User: The target is molybdopterin synthase subunit MoaD from the Bacteroidota/Chlorobiota group.

Target sequence: MATIIIPTPLRKYTDQNRRFETRQTTLSGAIEQFIDEYPEVEQNLLDEEGNIRSYIKLYIGDEEVDPAENGSLELSEDTEVSIIPAIAGGMEYATQNRYEYFFTAS

Starting minibinder: SNPIAEKNGKIVPLSKKDMRKLSIEQLLNYYMRIKHHEDHFEIFMRVLKRLVEEGDEKMKKVLKIVEAD

The predicted pose of the binder on its target:
């Protein structure tokens, strides 16, 4: 079974589970099953158009994947899918956008 | 172009491609921002260690500093 690694902010919606095992064979199918089991995660994962929110990154192992391009990607029993929401704010008040300054490719 | 580590005022995780583009200073500043966020720390360390396994000398230096923190 493939595994979804549940991010900390979503665990309140998944009965405090850190992992969700799935027999779905595609990335999009696995995410759909996860939402079917825990409907409250939908608003955090999907935008109004049903697409993965732009501030959520998906990884298979150590490789970032784009759900729009990789939704049919085949999952194996050893596949771990990580859902990583962006961090709101950081050092917001005094240093907002400091990371943008350091990380912008100029 | 969009910021590598920030989107709409939020801090996003870095891909292997993104990490290769950043300097040691930029990577350490990013690490300092995310190190207390469990999910971000875990994926950062996973990608960092993978790049070290692939032979990236810059990432070896970063890993030594991070592990000493």
């Amino acid at each position: 079974m493939a595994t979804i690694i549940i991010p900390t902010p979503l665990r309140k919606y998944t009965d405090q589970n850190r992992r969700f095992e799935t027999r779905q064979t595609t990335l999009s199918g696995a995410i759909e099953q996860f939402i079917d089991e825990y409907p409250e995660v939908e608003q955090n994962l999907l935008d109004e158009e049903g697409n993965i929110r732009s501030y959520i990154k998906l990884y298979i192992g150590d490789e970032e994947v784009d759900p729009a391009e990789n939704g049919s990607l085949e999952l194996s029993e050893d596949t771990e899918v990580s859902i990583i929401p962006a961090i709101a704010g950081g050092m917001e008040y005094a240093t907002q956008n400091r990371y943008e300054y350091f990380f912008t490719a100029s | 172009s969009n910021p590598i580590a920030e989107k709409n005022g939020k801090i996003v995780p870095l891909s292997k491609k993104d990490m290769r583009k950043l300097s040691i200073e930029q990577l350490l500043n990013y690490y300092m921002r995310i190190k207390h966020h469990e999910d971000h720390f875990e994926i950062f360390m996973r990608v960092l260690k993978r790049l070290v396994e692939e032979g990236d000398e810059k990432m070896k230096k970063v890993l030594k500093i991070v592990e000493a923190d």

Model: All structures and binding outcomes here are computed predictions, untested by experiment.

User: Do arginine in place of Leu14 and glutamine in place of Lys16 in the binder damage the interface?

Model: Yes, binding likely suffers greatly. The binder loses Leu14's backbone hydrogen bond to target Tyr59 and Lys16's salt bridge to target Glu63. It shifts position, and new salt bridges elsewhere apparently cannot compensate.

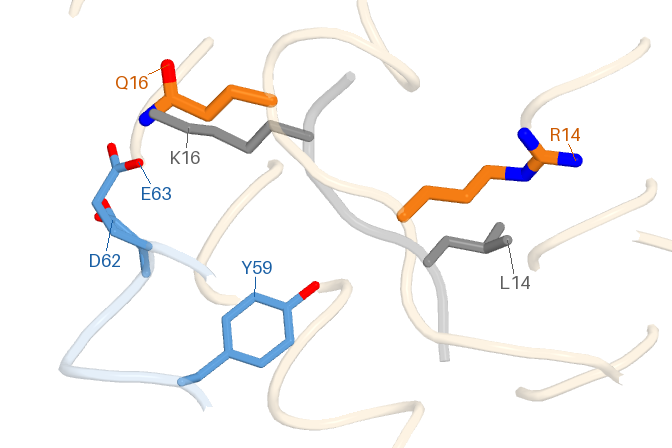
Arginine in place of Leu14 and glutamine in place of Lys16, with old side chains gray, new ones orange, and target Tyr59, Asp62 and Glu63 blue. In every panel, a dashed line is a polar contact in that particular model; the text counts only contacts that most of the models share.

User: Valine in place of Asn8, alanine in place of Ile43: good idea or bad?

Model: Bad; predicted binding drops sharply, with no reliable placement of the binder. Asn8 only grazes the target, whereas Ile43 rests against target Tyr59 and Ile84, so lost hydrophobic packing is the likelier cause.

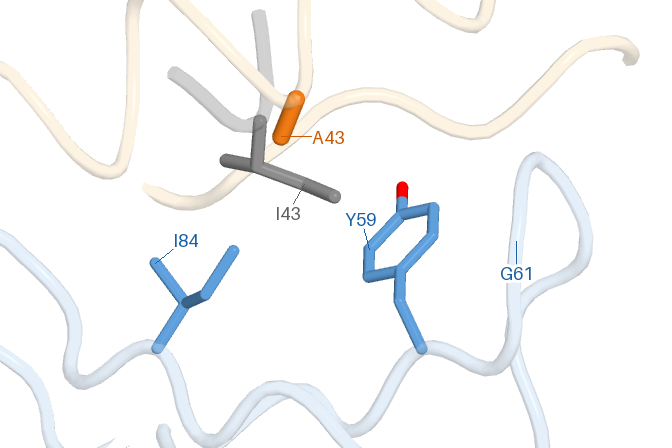
Alanine in place of Ile43, with target Tyr59 and Ile84.

User: Are arginine in place of Lys16 and methionine in place of Asn29 predicted to strengthen or weaken binding?

Model: Predicted to weaken it. Arginine keeps the salt bridge to target Glu63, and Asn29 has little contact to lose, so the cause is unclear.

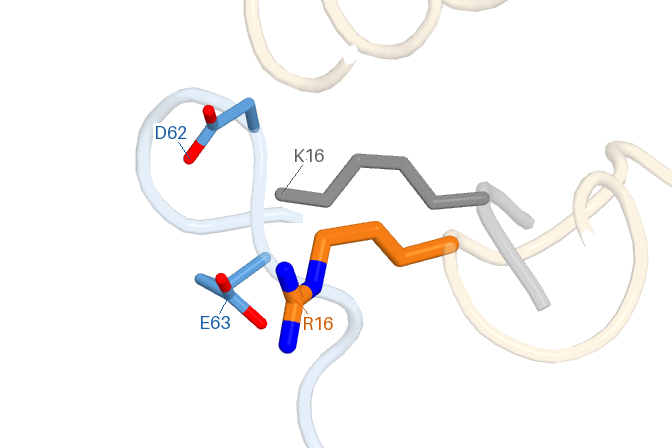
Arginine in place of Lys16, with target Asp62 and Glu63.

User: Do tyrosine in place of Arg33, glutamine in place of Asp39 and methionine in place of Ile43 tighten or loosen the grip?

Model: They loosen the modelled grip considerably. Neutral glutamine keeps a hydrogen bond to target Thr8 but forfeits the salt bridge to target Arg11. Methionine retains isoleucine's partners, tyrosine finds new ones and the binder shifts, so blame is hard to assign.

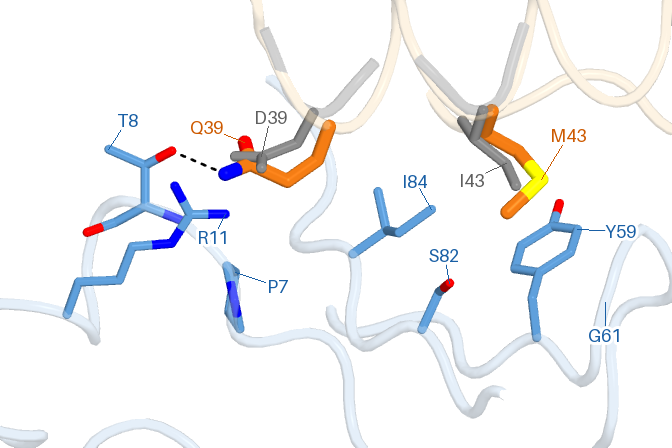
Glutamine in place of Asp39 and methionine in place of Ile43, with target Thr8, Arg11 and Tyr59.

User: Does the mutant with phenylalanine in place of Leu14 and lysine in place of Arg46 show enhanced affinity over the parent, still the starting design?

Model: Yes, predicted affinity is enhanced, making this the new parent. Lysine trades arginine's hydrogen bonds to target Gly61 and Ser82 for a salt bridge with target Glu80. Phenylalanine keeps the backbone bond to target Tyr59. The binder shifts and its Lys16 also pairs with target Asp62, suggesting a better match to this acidic surface.

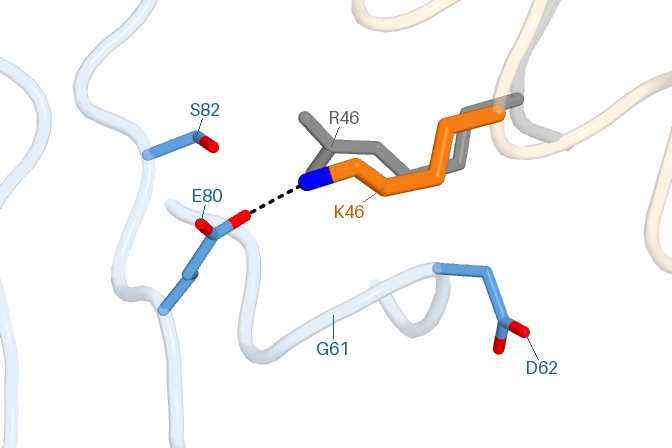
Lysine in place of Arg46, with target Gly61, Glu80 and Ser82.

User: Do leucine in place of Phe14, phenylalanine in place of His37 and alanine in place of Lys64 harm the interface?

Model: No, they likely benefit binding, and this mutant becomes the parent. Phe37 extends its loop's contact from target Ile87 to Tyr99 and Tyr101, plausibly burying more nonpolar surface. The restored Leu14 keeps the backbone bond and Ala64 makes no lasting contact, though no replacement is tested alone.

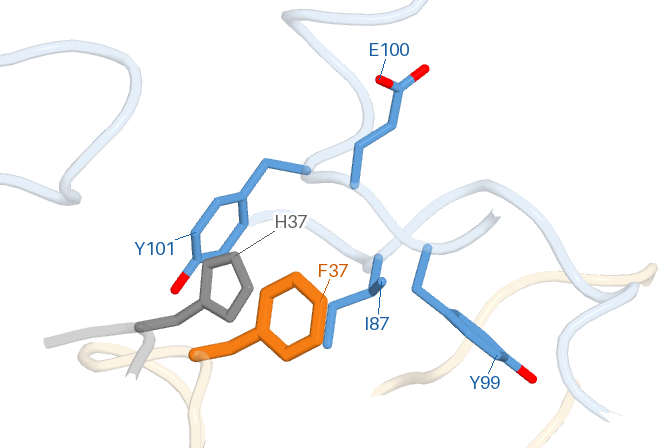
Phenylalanine in place of His37, with target Ile87, Tyr99 and Tyr101.

User: Glycine in place of Glu38, lysine in place of Glu42: good or bad for binding?

Model: Bad; expected affinity falls steeply. Both glutamates, on the binder's third helix, form salt bridges with target Arg18, and Glu38 also pairs with target Arg11. Glycine removes its bridges, while lysine puts a positive charge beside Arg18, probably repelling it.

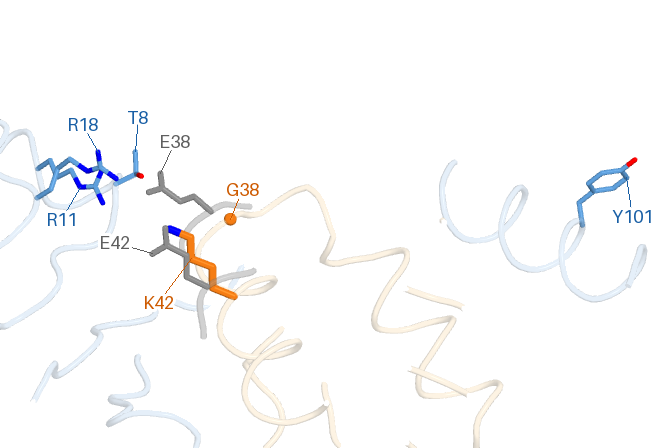
Glycine in place of Glu38 and lysine in place of Glu42, with target Arg11 and Arg18.

User: Should tyrosine in place of Glu6, glycine in place of Ser15 and proline in place of Arg50 strengthen or weaken binding?

Model: They are predicted to weaken it greatly. Proline gives up most of Arg50's contact with target Asp62 and may distort the third helix. The two loop positions have little contact to lose, but neighbouring Leu14 loses its bond to target Tyr59.

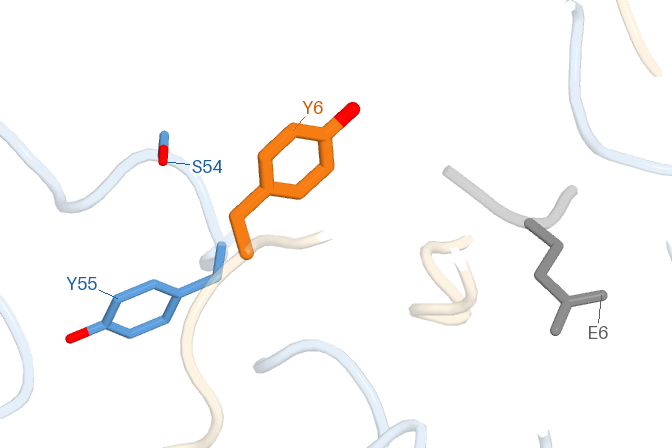
Tyrosine in place of Glu6, with target Ser54 and Tyr55 and the old binder overlaid on the new pose.

User: What do arginine in place of Lys46 and isoleucine in place of Arg50 do to the grip?

Model: The computed grip is far weaker. Arginine regains hydrogen bonds to target Gly61 and Ser82 but loses the bridge to target Glu80. Isoleucine still touches target Asp62 without complementing its charge, and the binder's Lys16 loses its bridge to target Glu63. Poorer charge pairing may explain the drop.

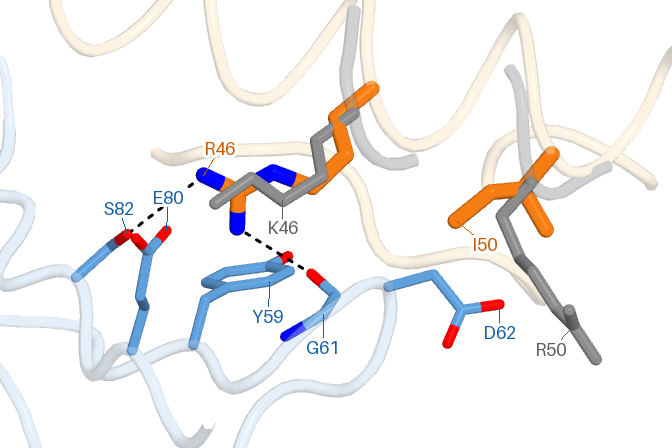
Arginine in place of Lys46 and isoleucine in place of Arg50, with target Asp62 and Glu80.

User: Do phenylalanine in place of Ile43 and lysine in place of Val47 enhance affinity over the parent?

Model: No, predicted affinity is diminished. Both helix positions keep their partners, but the binder's Leu14 and Lys16 lose their bonds to target Tyr59 and Glu63. The larger side chains may nudge that stretch away.

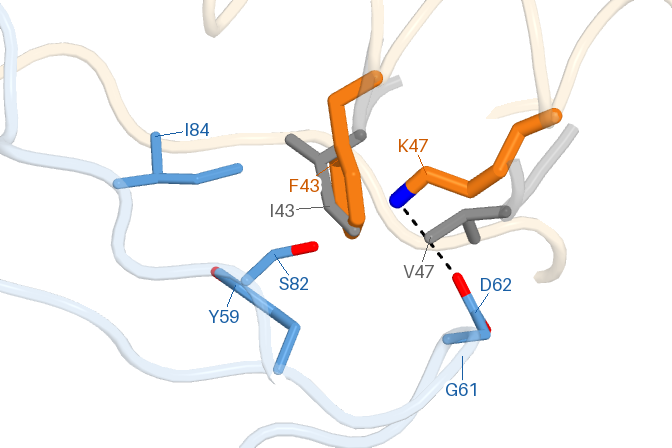
Phenylalanine in place of Ile43 and lysine in place of Val47, with target Tyr59, Asp62 and Ile84.

User: Is the interface damaged by lysine in place of Glu6 and glutamate in place of Asp39?

Model: Yes, binding likely suffers. Lysine makes no steady contact. Glutamate preserves the bonds to target Thr8 and Arg11, but packing against target Thr8 and Tyr101 goes, as does the binder's Leu14 backbone bond. Length may matter here alongside charge.

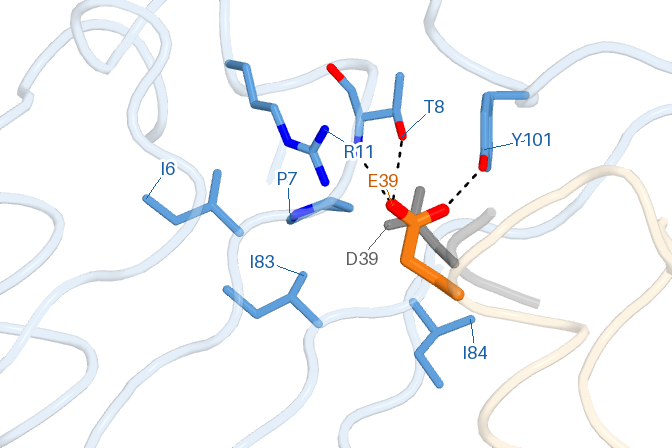
Glutamate in place of Asp39, with target Thr8, Arg11 and Tyr101.

User: Glycine in place of Asn8, alanine in place of Pro13: good idea or bad?

Model: Good; predicted affinity rises, and this is the new parent. Glycine stays off the target, while alanine keeps proline's contacts with target Lys57, Tyr59 and Ile84. The binder's Ser15 and Val47 gain contacts with target Glu64 and Tyr59, though others lapse. A more flexible loop may settle better.

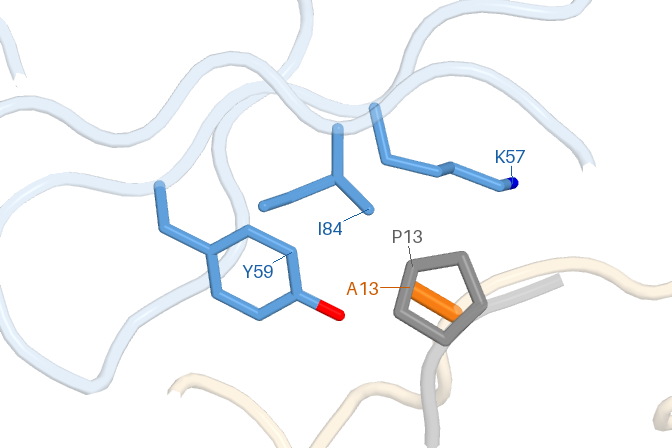
Alanine in place of Pro13, with target Lys57, Tyr59 and Ile84.

User: Is binding predicted to be stronger or weaker with arginine in place of Leu14, arginine in place of Asp39 and phenylalanine in place of Lys46?

Model: Far weaker, and no convincing complex is predicted. The parent's Asp39 and Lys46 pair with target Arg11 and Glu80, so reversing one charge and removing the other probably undoes both anchors. Leu14's role cannot be separated out.

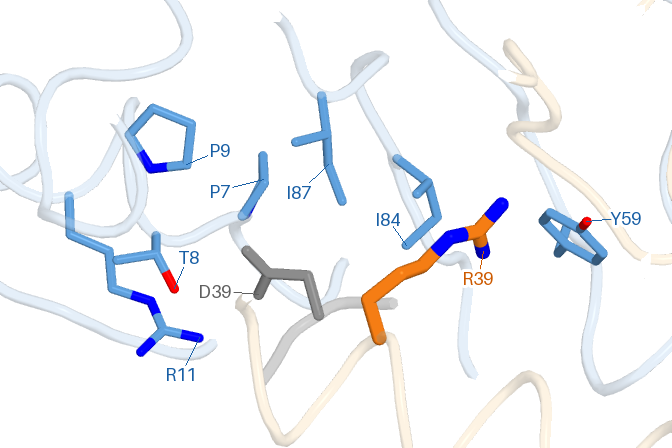
Arginine in place of Asp39, overlaid on the parent's pose, with target Thr8 and Arg11.

User: Do glutamate in place of Phe37 and phenylalanine in place of Ile43 weaken or strengthen the grip?

Model: They weaken the predicted grip. Glutamate gains a salt bridge to target Arg98 and Phe43 touches more residues, yet the binder's Leu14 loses its bond to target Tyr59. Both Phe43 mutants share that loss, suggesting the ring is too bulky.

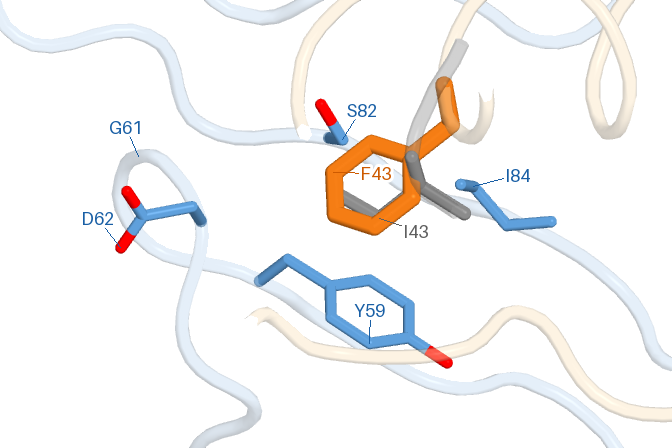
Phenylalanine in place of Ile43, with target Tyr59, Ser82 and Ile84.

User: Do proline in place of Ile11 and histidine in place of Phe37 raise affinity above the parent's?

Model: No, computed affinity is comparable, so the parent stays. Proline, lacking an amide hydrogen, swaps a backbone bond with target Ile87 for packing. Histidine retains target Ile87 but loses target Ala94. A regained bridge from the binder's Lys16 to target Asp62 may compensate.

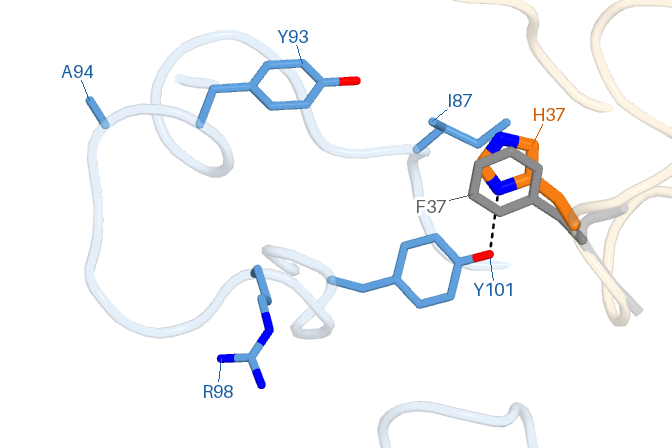
Histidine in place of Phe37, with target Ile87 and Ala94.

User: Do arginine in place of Lys10 and glutamine in place of His40 hurt the interface?

Model: No, binding likely holds, though neither is carried forward. Glutamine reproduces histidine's packing against target Ile84 and Ile87 and its hydrogen bond to the backbone of target Pro85. Arginine maintains the loop's contact with target Ala86.

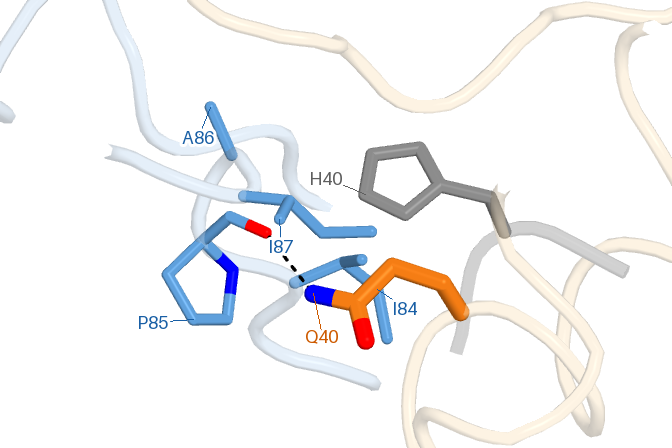
Glutamine in place of His40, with target Ile84, Pro85 and Ile87.

User: Leucine in place of Ile11, glutamine in place of Ala13, glutamine in place of His40: good or bad?

Model: Bad; predicted binding drops a long way. All three keep their partners, but the binder's Lys46 loses its bridge to target Glu80, and its Val47 leaves target Tyr59. Since Gln40 is tolerated in the previous mutant and leucine is a conservative replacement, I suspect the larger, polar Gln13.

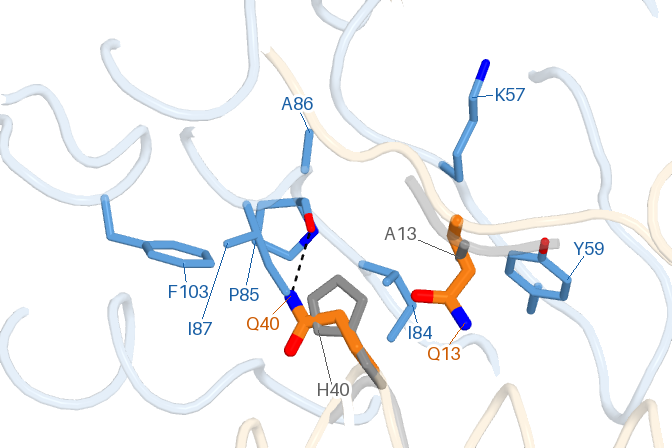
Glutamine in place of both Ala13 and His40, with target Tyr59, Ile84 and Pro85.

User: Are tyrosine in place of Ile4 and leucine in place of Glu67 expected to strengthen or weaken binding?

Model: Neither; predicted binding stays about the same, and the parent is kept. These positions, in the opening loop and last helix, have no steady target contact before or after.

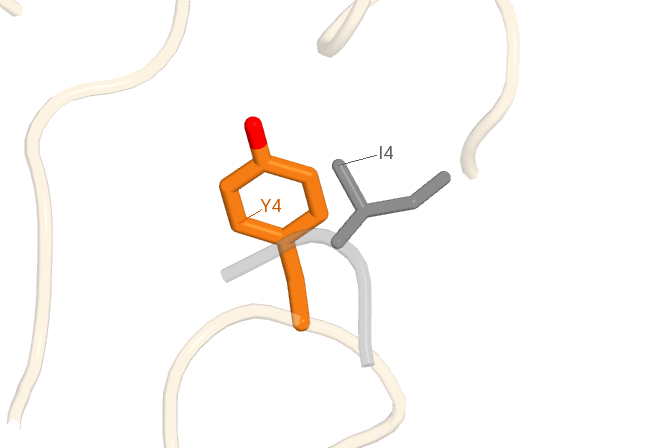
Tyrosine in place of Ile4, with the old binder overlaid on the new pose and no target residue close enough to draw.

User: Do leucine in place of Phe37 and phenylalanine in place of Arg50 improve on the parent's affinity?

Model: No, predicted affinity is greatly diminished. Leucine keeps target Ile87 but loses target Ala94, and phenylalanine sets an uncharged ring against target Asp62. Every mutant lacking Arg50 fares much worse, suggesting its charge matters, although each carries other replacements.

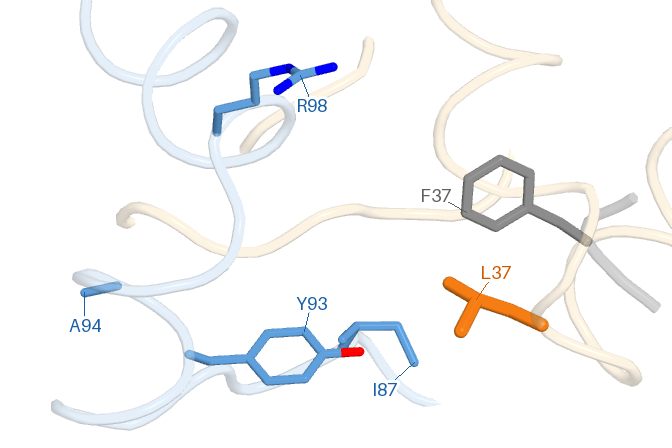
Leucine in place of Phe37, with target Ile87 and Ala94.

User: Which design comes out best overall?

Model: The current parent, predicted to bind far better than the start. It carries glycine in place of Asn8, alanine in place of Pro13, phenylalanine in place of His37, lysine in place of Arg46 and alanine in place of Lys64.

Its sequence: SNPIAEKGGKIVALSKKDMRKLSIEQLLNYYMRIKHFEDHFEIFMKVLKRLVEEGDEKMKKVLAIVEAD

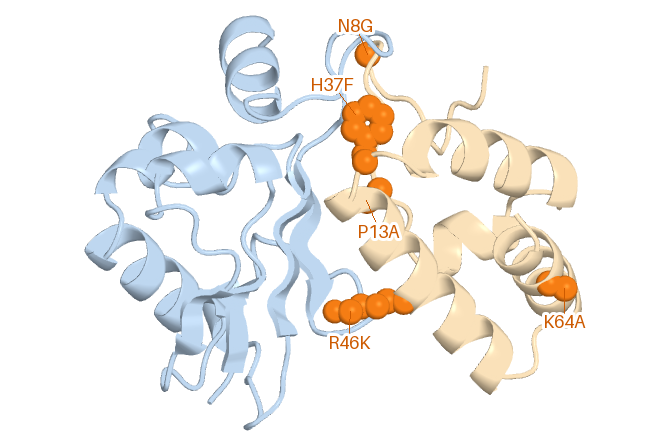
The final complex, with the target pale blue, the binder pale orange and side chains that differ from the start as orange spheres.

User: What does this target want from a binder?

Model: The predictions favor a third helix that is acidic at one end, hydrophobic in the middle and basic further along. Because replacements come in groups, individual preferences are inferences. The binder's Glu38 and short Asp39 meet target Arg11, with Asp39 also hydrogen bonding to target Thr8. Its medium-sized Ile43 covers target Tyr59 and Ile84, and its Lys46 and Arg50 face target Glu80 and Asp62.

Outside that helix, they favor a small residue at binder position 13, a Leu14 backbone within bonding reach of target Tyr59, and Lys16 beside target Glu63. A ring at binder position 37, phenylalanine or histidine, suits target Ile87. At binder position 40, histidine or glutamine can supply the hydrogen bond to target Pro85.

They disfavor removing or reversing the helix's paired charges, lengthening Asp39, and making Ile43 smaller or bulkier. Extra contacts at one position seem of little use when they come at the cost of anchors elsewhere.